Biochemist: A phenylalanine on a target loop sits between two helices of our 93-residue minibinder. The target is a helix-hairpin-helix DNA-binding motif class 1 domain-containing protein from Pseudoalteromonas.

Its sequence is MHIKRMLLITSLLFFTHSYAAEKAPSLLTPKSQPDNIEHIRVINVNSAHLEELAALPGIGKKKAQAIIDYRIKHGNFFDLTSLSQVKGIGQGILGKLEGKVAF

The starting binder is SEEEERERLRERAYRRIKLMFRSFKRLIRRYRGKRLTLVRVRNLRSLLKNMKSQMKLYVELGGDRREARKFKRKYRKLKRKYKRVVRRYERQN

Modelled complex:
Amino acid sequence: MHIKRMLLITSLLFFTHSYAAEKAPSLLTPKSQPDNIEHIRVINVNSAHLEELAALPGIGKKKAQAIIDYRIKHGNFFDLTSLSQVKGIGQGILGKLEGKVAF
Amino acid sequence: SEEEERERLRERAYRRIKLMFRSFKRLIRRYRGKRLTLVRVRNLRSLLKNMKSQMKLYVELGGDRREARKFKRKYRKLKRKYKRVVRRYERQN
């Protein structure tokens, strides 16, 4: 019986499975939200295009290009501290990026 | 040459694995006295995923098996720490 499959699709996003801490699947379900789903939009600095990076606080077109150039030459970033290797990205900018970037 | 490039990439993977272990431990210490946010927890999870990927790449590029076993042991310890972070996050939220 797969009527339950239809109900899951119409009222919920598919869970990422019960494989781990399970917090992530619960946060992806809009079922019990008070009529609104909030997708926290973060920018993945390892795959983002120039315009997406330039939209980050404290990151303009020049710094966005520097991020791209750095990741091509040196490999992917893995935390905020590794972003500081890019010229012009210091602690002030890193503070503004907290909560807005993914790796 | 291809062999020189392979060795360069292997060495890079090795260094990045070590940096990622250090970074994870630093973040855990930094968060010890702070509120856990979803973004912070997700970035720790992503860091573990990236560690595992780099460890796999290191082996694929002919990395030393003894070093790979050491990495795997350290990774499992960090994964246990991550599980504790998730439980703490759930209690706070």

How do they meet?

Structural biologist: All structures and outcomes here come from computation, not measurement. That phenylalanine, target F78, lies against binder L19, M20 and S23 from helix 1 and L47 from helix 2. Binder R16, N43 and S46 hydrogen-bond to the target's backbone, and binder R40 forms a salt bridge with target E98.

Biochemist: What do V39R and R40H do together in helix 2?

Structural biologist: Predicted affinity decreases, so the starting design remains the current lead. Binder V39 rests against target G99 while R40 pairs with target E98, but the variant has no reliable placement. Crowding or loss of the salt bridge could be responsible; the pair cannot separate them.

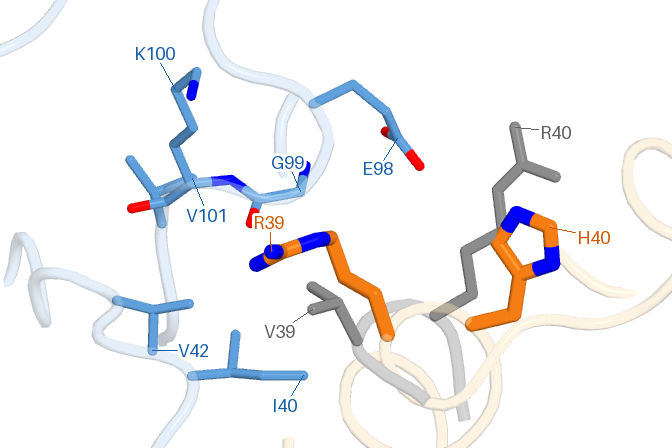
V39R and R40H on the earlier pose, with old side chains gray, new ones orange, and target residues including E98 and G99 blue. Dashes in these pictures mark polar contacts in a single prediction; the text counts only contacts that most of the models share.

Biochemist: And L47Y, in the same helix?

Structural biologist: It is predicted to bind worse and is dropped. The leucine touches target F78, and with tyrosine the binding geometry becomes uncertain. A larger ring with a polar tip may fit poorly there.

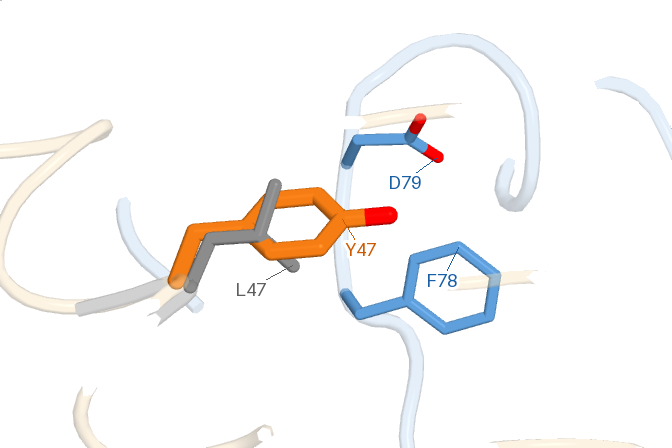
L47Y overlaid on the earlier pose, beside target F78 and D79.

Biochemist: What about R45A, also in helix 2?

Structural biologist: That variant is inferior by the score. Binder R45 has no consistent target partner, yet the alanine version cannot be placed with confidence. The contacts don't explain this, and arginine stays.

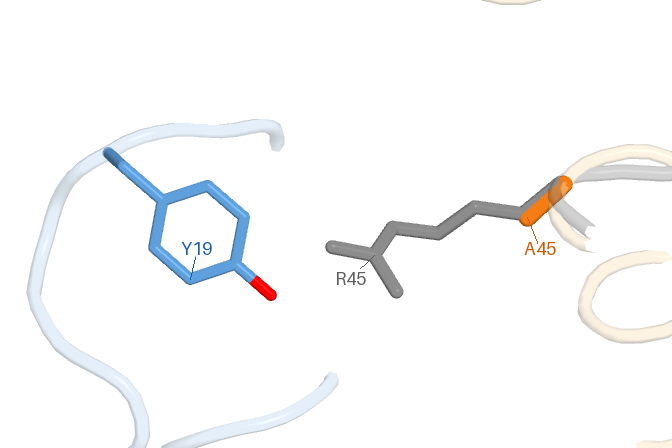
R45A on the earlier pose, with target Y19.

Biochemist: How does R12F fare in helix 1?

Structural biologist: Predicted affinity is essentially unchanged, and it isn't kept. The arginine only grazes target K73, H74 and G75. Phenylalanine settles against H74 as the binder shifts, without evident benefit.

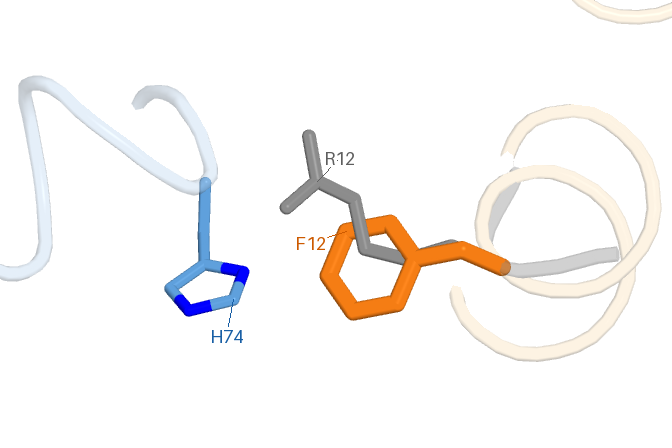
R12F near target H74, with the old binder laid onto the new pose.

Biochemist: And M20A, further along that helix?

Structural biologist: It is predicted to destabilize the complex, so methionine stays. Binder M20 lies against target F78, and the variant has no dependable pose. Alanine is probably too short to cover the ring.

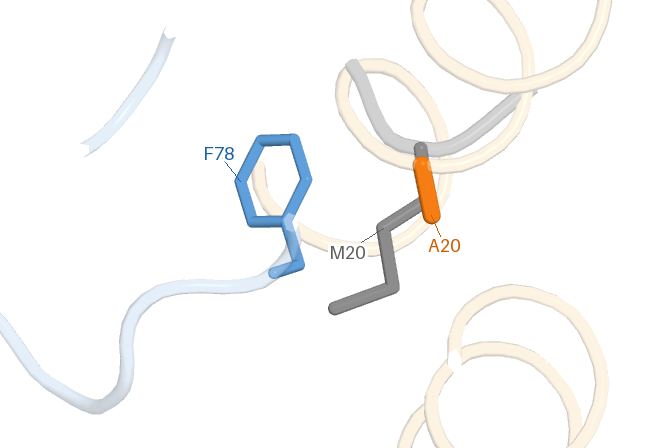
M20A on the earlier pose, beside target F78.

Biochemist: What does N93E do at the binder's C-terminus?

Structural biologist: It scores about level with the current lead and isn't adopted. The asparagine has no lasting contact. Glutamate reaches target L8 in a shifted pose, though a carboxylate has little to offer a leucine.

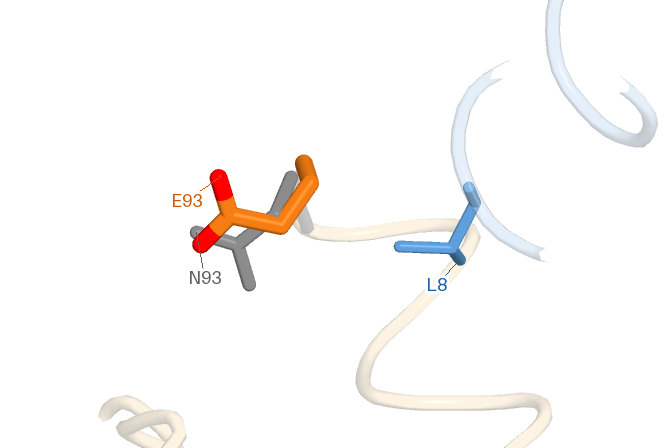
N93E near target L8, with the old binder laid onto the new pose.

Biochemist: And R30K, in helix 1?

Structural biologist: Predicted affinity increases, making this the current lead. The arginine has no regular partner, and lysine merely brushes target E98. However, the binder repositions, bringing its R45 and Y82 against target L27. The gain may come from that packing more than from the lysine itself.

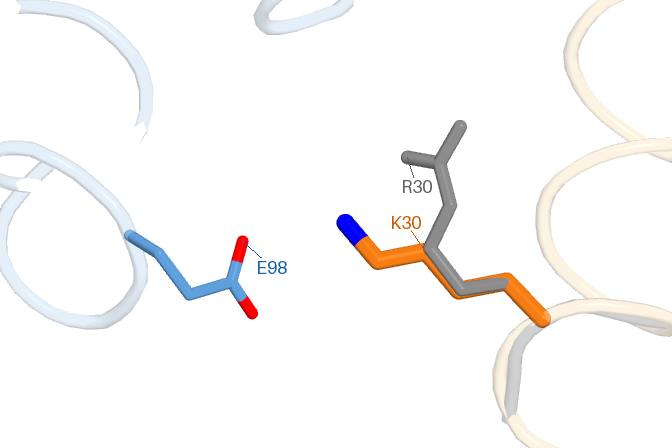
R30K near target E98, with the old binder laid onto the new pose.

Biochemist: With K30 carried forward, what about M20L in helix 1 plus N43V in helix 2?

Structural biologist: The pair is predicted to bind far worse and is discarded. In the current lead, M20 covers target F78, while N43 hydrogen-bonds to the backbone of target V101 and F103 and leans on F103. No convincing pose emerges for the variant. Valine's side chain cannot make those bonds, but leucine's different shape could also contribute.

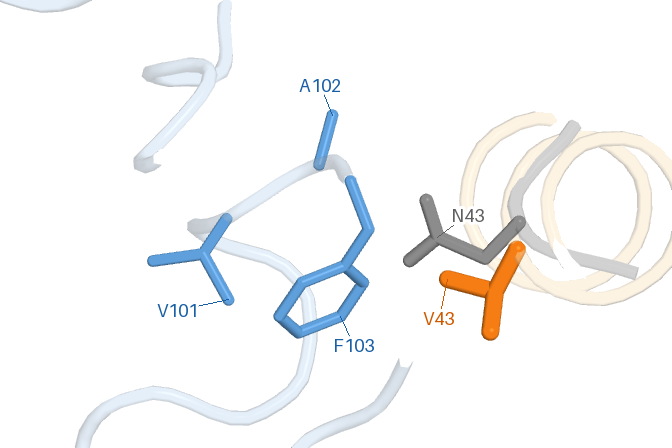
N43V on the earlier pose, with target V101, A102 and F103.

Biochemist: What happens with N93Q at the terminus?

Structural biologist: It is superior by the score and becomes the current lead. Neither amide holds a steady target contact, so there is no local explanation. The pose changes, and binder L38 and V41 meet target L27. That hydrophobic packing may outweigh a new approach between two positive charges, binder R42 and target K31.

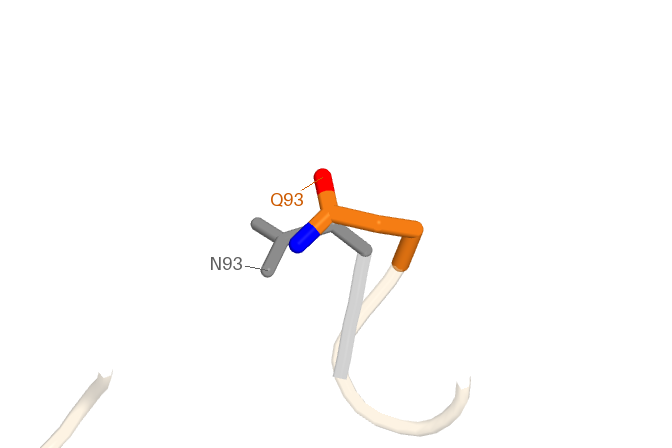
N93Q, with the old binder laid onto the new pose and no target residue nearby.

Biochemist: And V39H, in helix 2?

Structural biologist: Predicted affinity decreases sharply, so valine stays. It now nestles against target I40 and G99, whereas histidine leaves the binder's placement unresolved. Together with the variant containing V39R, this suggests little tolerance for a large polar side chain here.

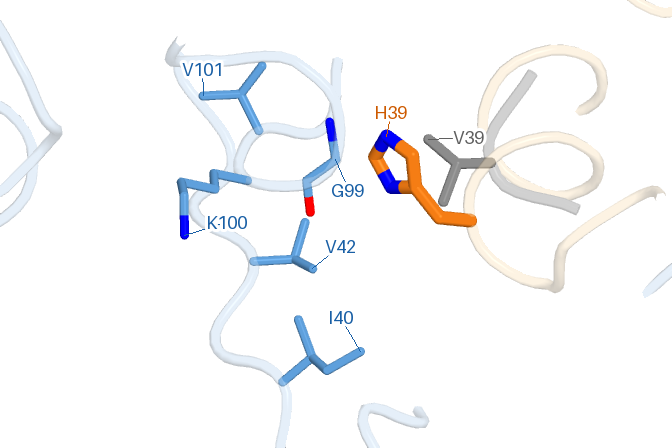
V39H among target residues including I40, V42 and G99.

Biochemist: What about K49R, later in that helix?

Structural biologist: It is predicted to bind about as well and isn't retained. Lysine skims target K31, and arginine skims target F103. The charge is preserved, and one marginal contact replaces another.

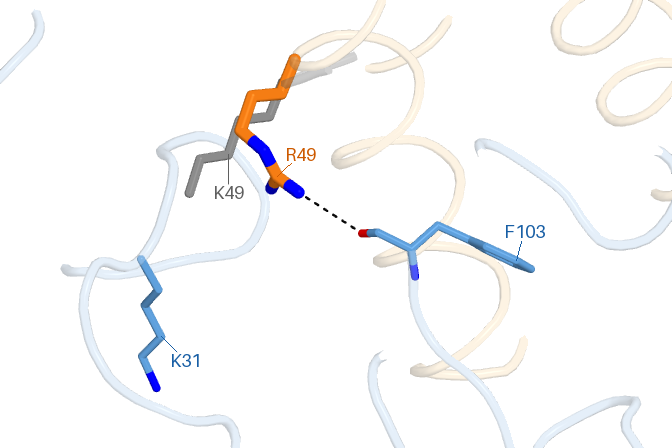
K49R with target K31 and F103.

Biochemist: How do F21L in helix 1 and L38Y in helix 2 fare together?

Structural biologist: They are predicted to stabilize the complex, and both enter the current lead. Binder position 21 has no persistent contact either way. At 38, leucine touches target L27 and I40, while tyrosine lies against target P30 and P34; aromatic faces often pair well with proline rings. As the pose adjusts, binder V41 moves from target L27 to P30, binder Y89 also meets P30, and binder Y82 reaches target L28. Binder R42 leaves the like charge of target K31, though binder R45 loses its bond to the target's S26 backbone. Tyrosine is a plausible contributor, but neither substitution is tested alone.

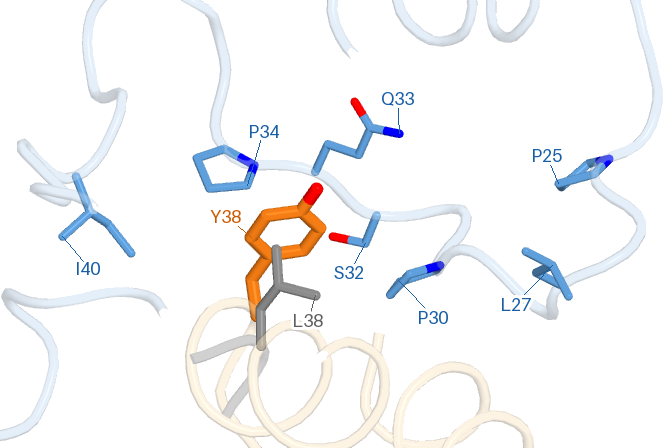
L38Y with target residues including L27, P30, P34 and I40.

Biochemist: And L19I, in helix 1?

Structural biologist: It is far inferior by the score, and leucine is retained. Both isomers touch target F78, but binder R16 loses its hydrogen bond to the backbone of target N76. New packing of binder E90 against target P30 and S32 doesn't compensate. Isoleucine branches closer to the backbone, which may disturb how the helix sits.

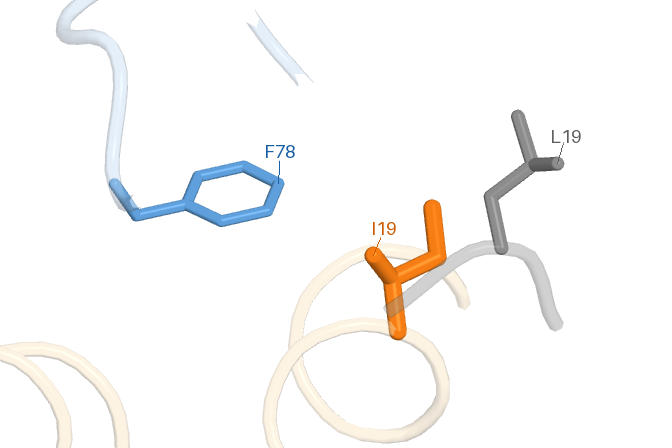
L19I beside target F78.

Biochemist: What does N50Q do in helix 2?

Structural biologist: This variant is predicted to bind better and takes over as the current lead. Asparagine only just reaches target F77, F78 and F103. Glutamine hydrogen-bonds to the F77 backbone and presses against F78, so one extra methylene apparently brings the amide within range.

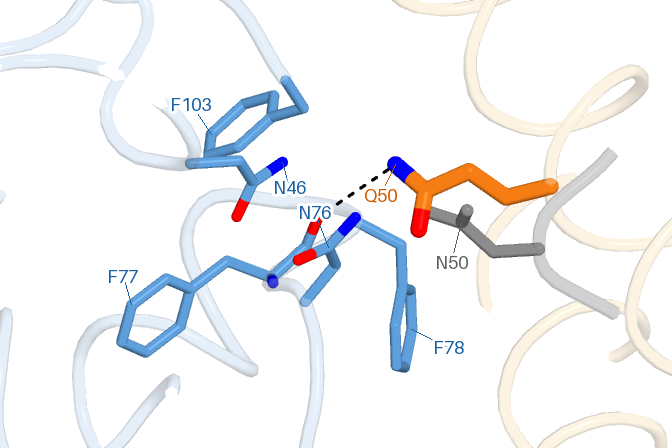
N50Q with target residues including F77, F78 and F103.

Biochemist: And E90R, in helix 3?

Structural biologist: Predicted affinity holds about steady, and glutamate stays. It lies along target P30, K31 and S32, hydrogen-bonding to the latter two; arginine bonds to the target's T29 backbone instead. Binder Y89 loses target S32, and binder Y82 loses target L27. Meanwhile, binder K30 gains a salt bridge with target E98, and binder Y38 meets target H39. These exchanges seem to cancel.

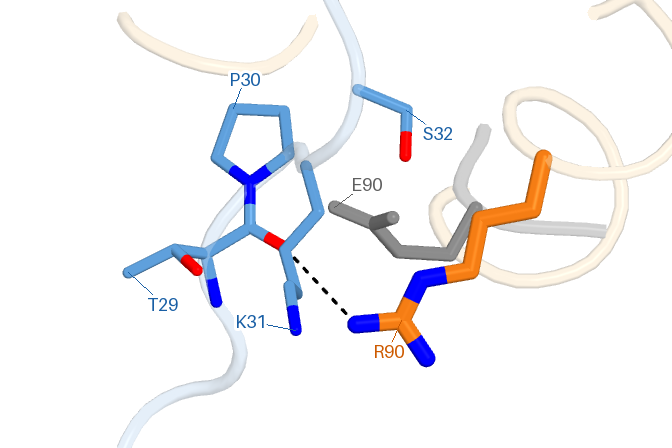
E90R alongside target T29, P30, K31 and S32.

Biochemist: What about S53E, in helix 2?

Structural biologist: The score hardly moves, and the current lead stands. Neither residue engages the target consistently, so the added charge presumably has little to act on.

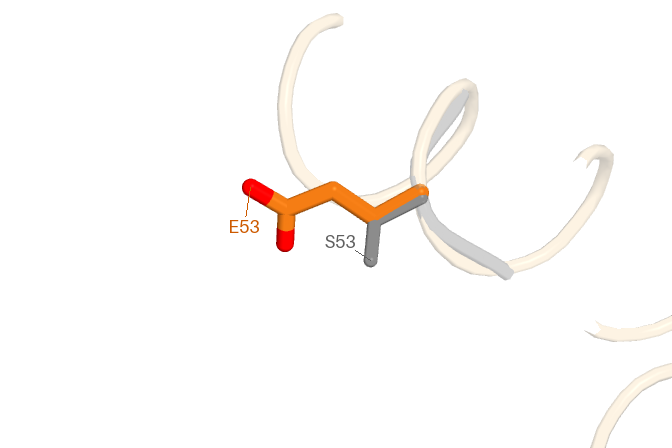
S53E, with no target residue close enough to draw.

Biochemist: And R12F in helix 1, on this background?

Structural biologist: It is again predicted to bind about equally and is left out. Here the arginine hydrogen-bonds to the backbone of target K73. Phenylalanine trades that for packing against target H74, while binder R16 gains contact with target F78, apparently an even exchange.

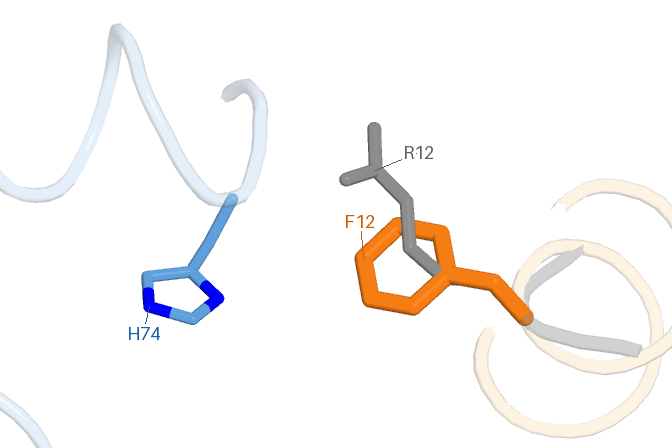
R12F beside target H74, with the old binder laid onto the new pose.

Biochemist: Which design is best overall?

Structural biologist: The one carrying F21L, R30K, L38Y, N50Q and N93Q. It is far superior to the start by the score, and its interface is confidently predicted.

Its sequence is SEEEERERLRERAYRRIKLMLRSFKRLIRKYRGKRLTYVRVRNLRSLLKQMKSQMKLYVELGGDRREARKFKRKYRKLKRKYKRVVRRYERQQ

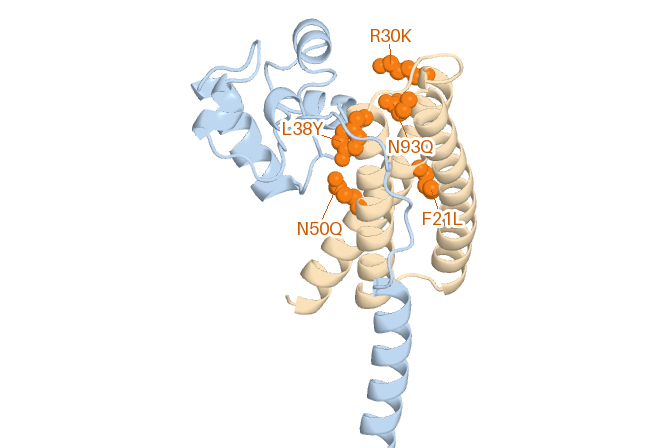
The final complex, with the target pale blue, the binder pale orange and the substituted side chains as orange spheres.

Biochemist: So what does this target want from a binder?

Structural biologist: The predictions favor surrounding target F78 with binder L19, M20 and L47, alongside a small polar S23 that bonds to target D79. They favor side chains that hydrogen-bond to target backbone, notably R16, N43, S46 and the longer amide of Q50. Compact V39 suits the surface at target G99, with positive R40 facing target E98.

They also favor extending the interface along the target's loop from L27 to P34, using binder tyrosines 38, 82 and 89, supported by V41 and R45. Binder positions 12, 49, 53 and 90 tolerate the alternatives tried. The predictions argue against isoleucine at 19, alanine at 20 or 45, tyrosine at 47 and bulky polar residues at 39. Replacing binder R40 or N43 also looks risky, though that evidence comes only from paired substitutions.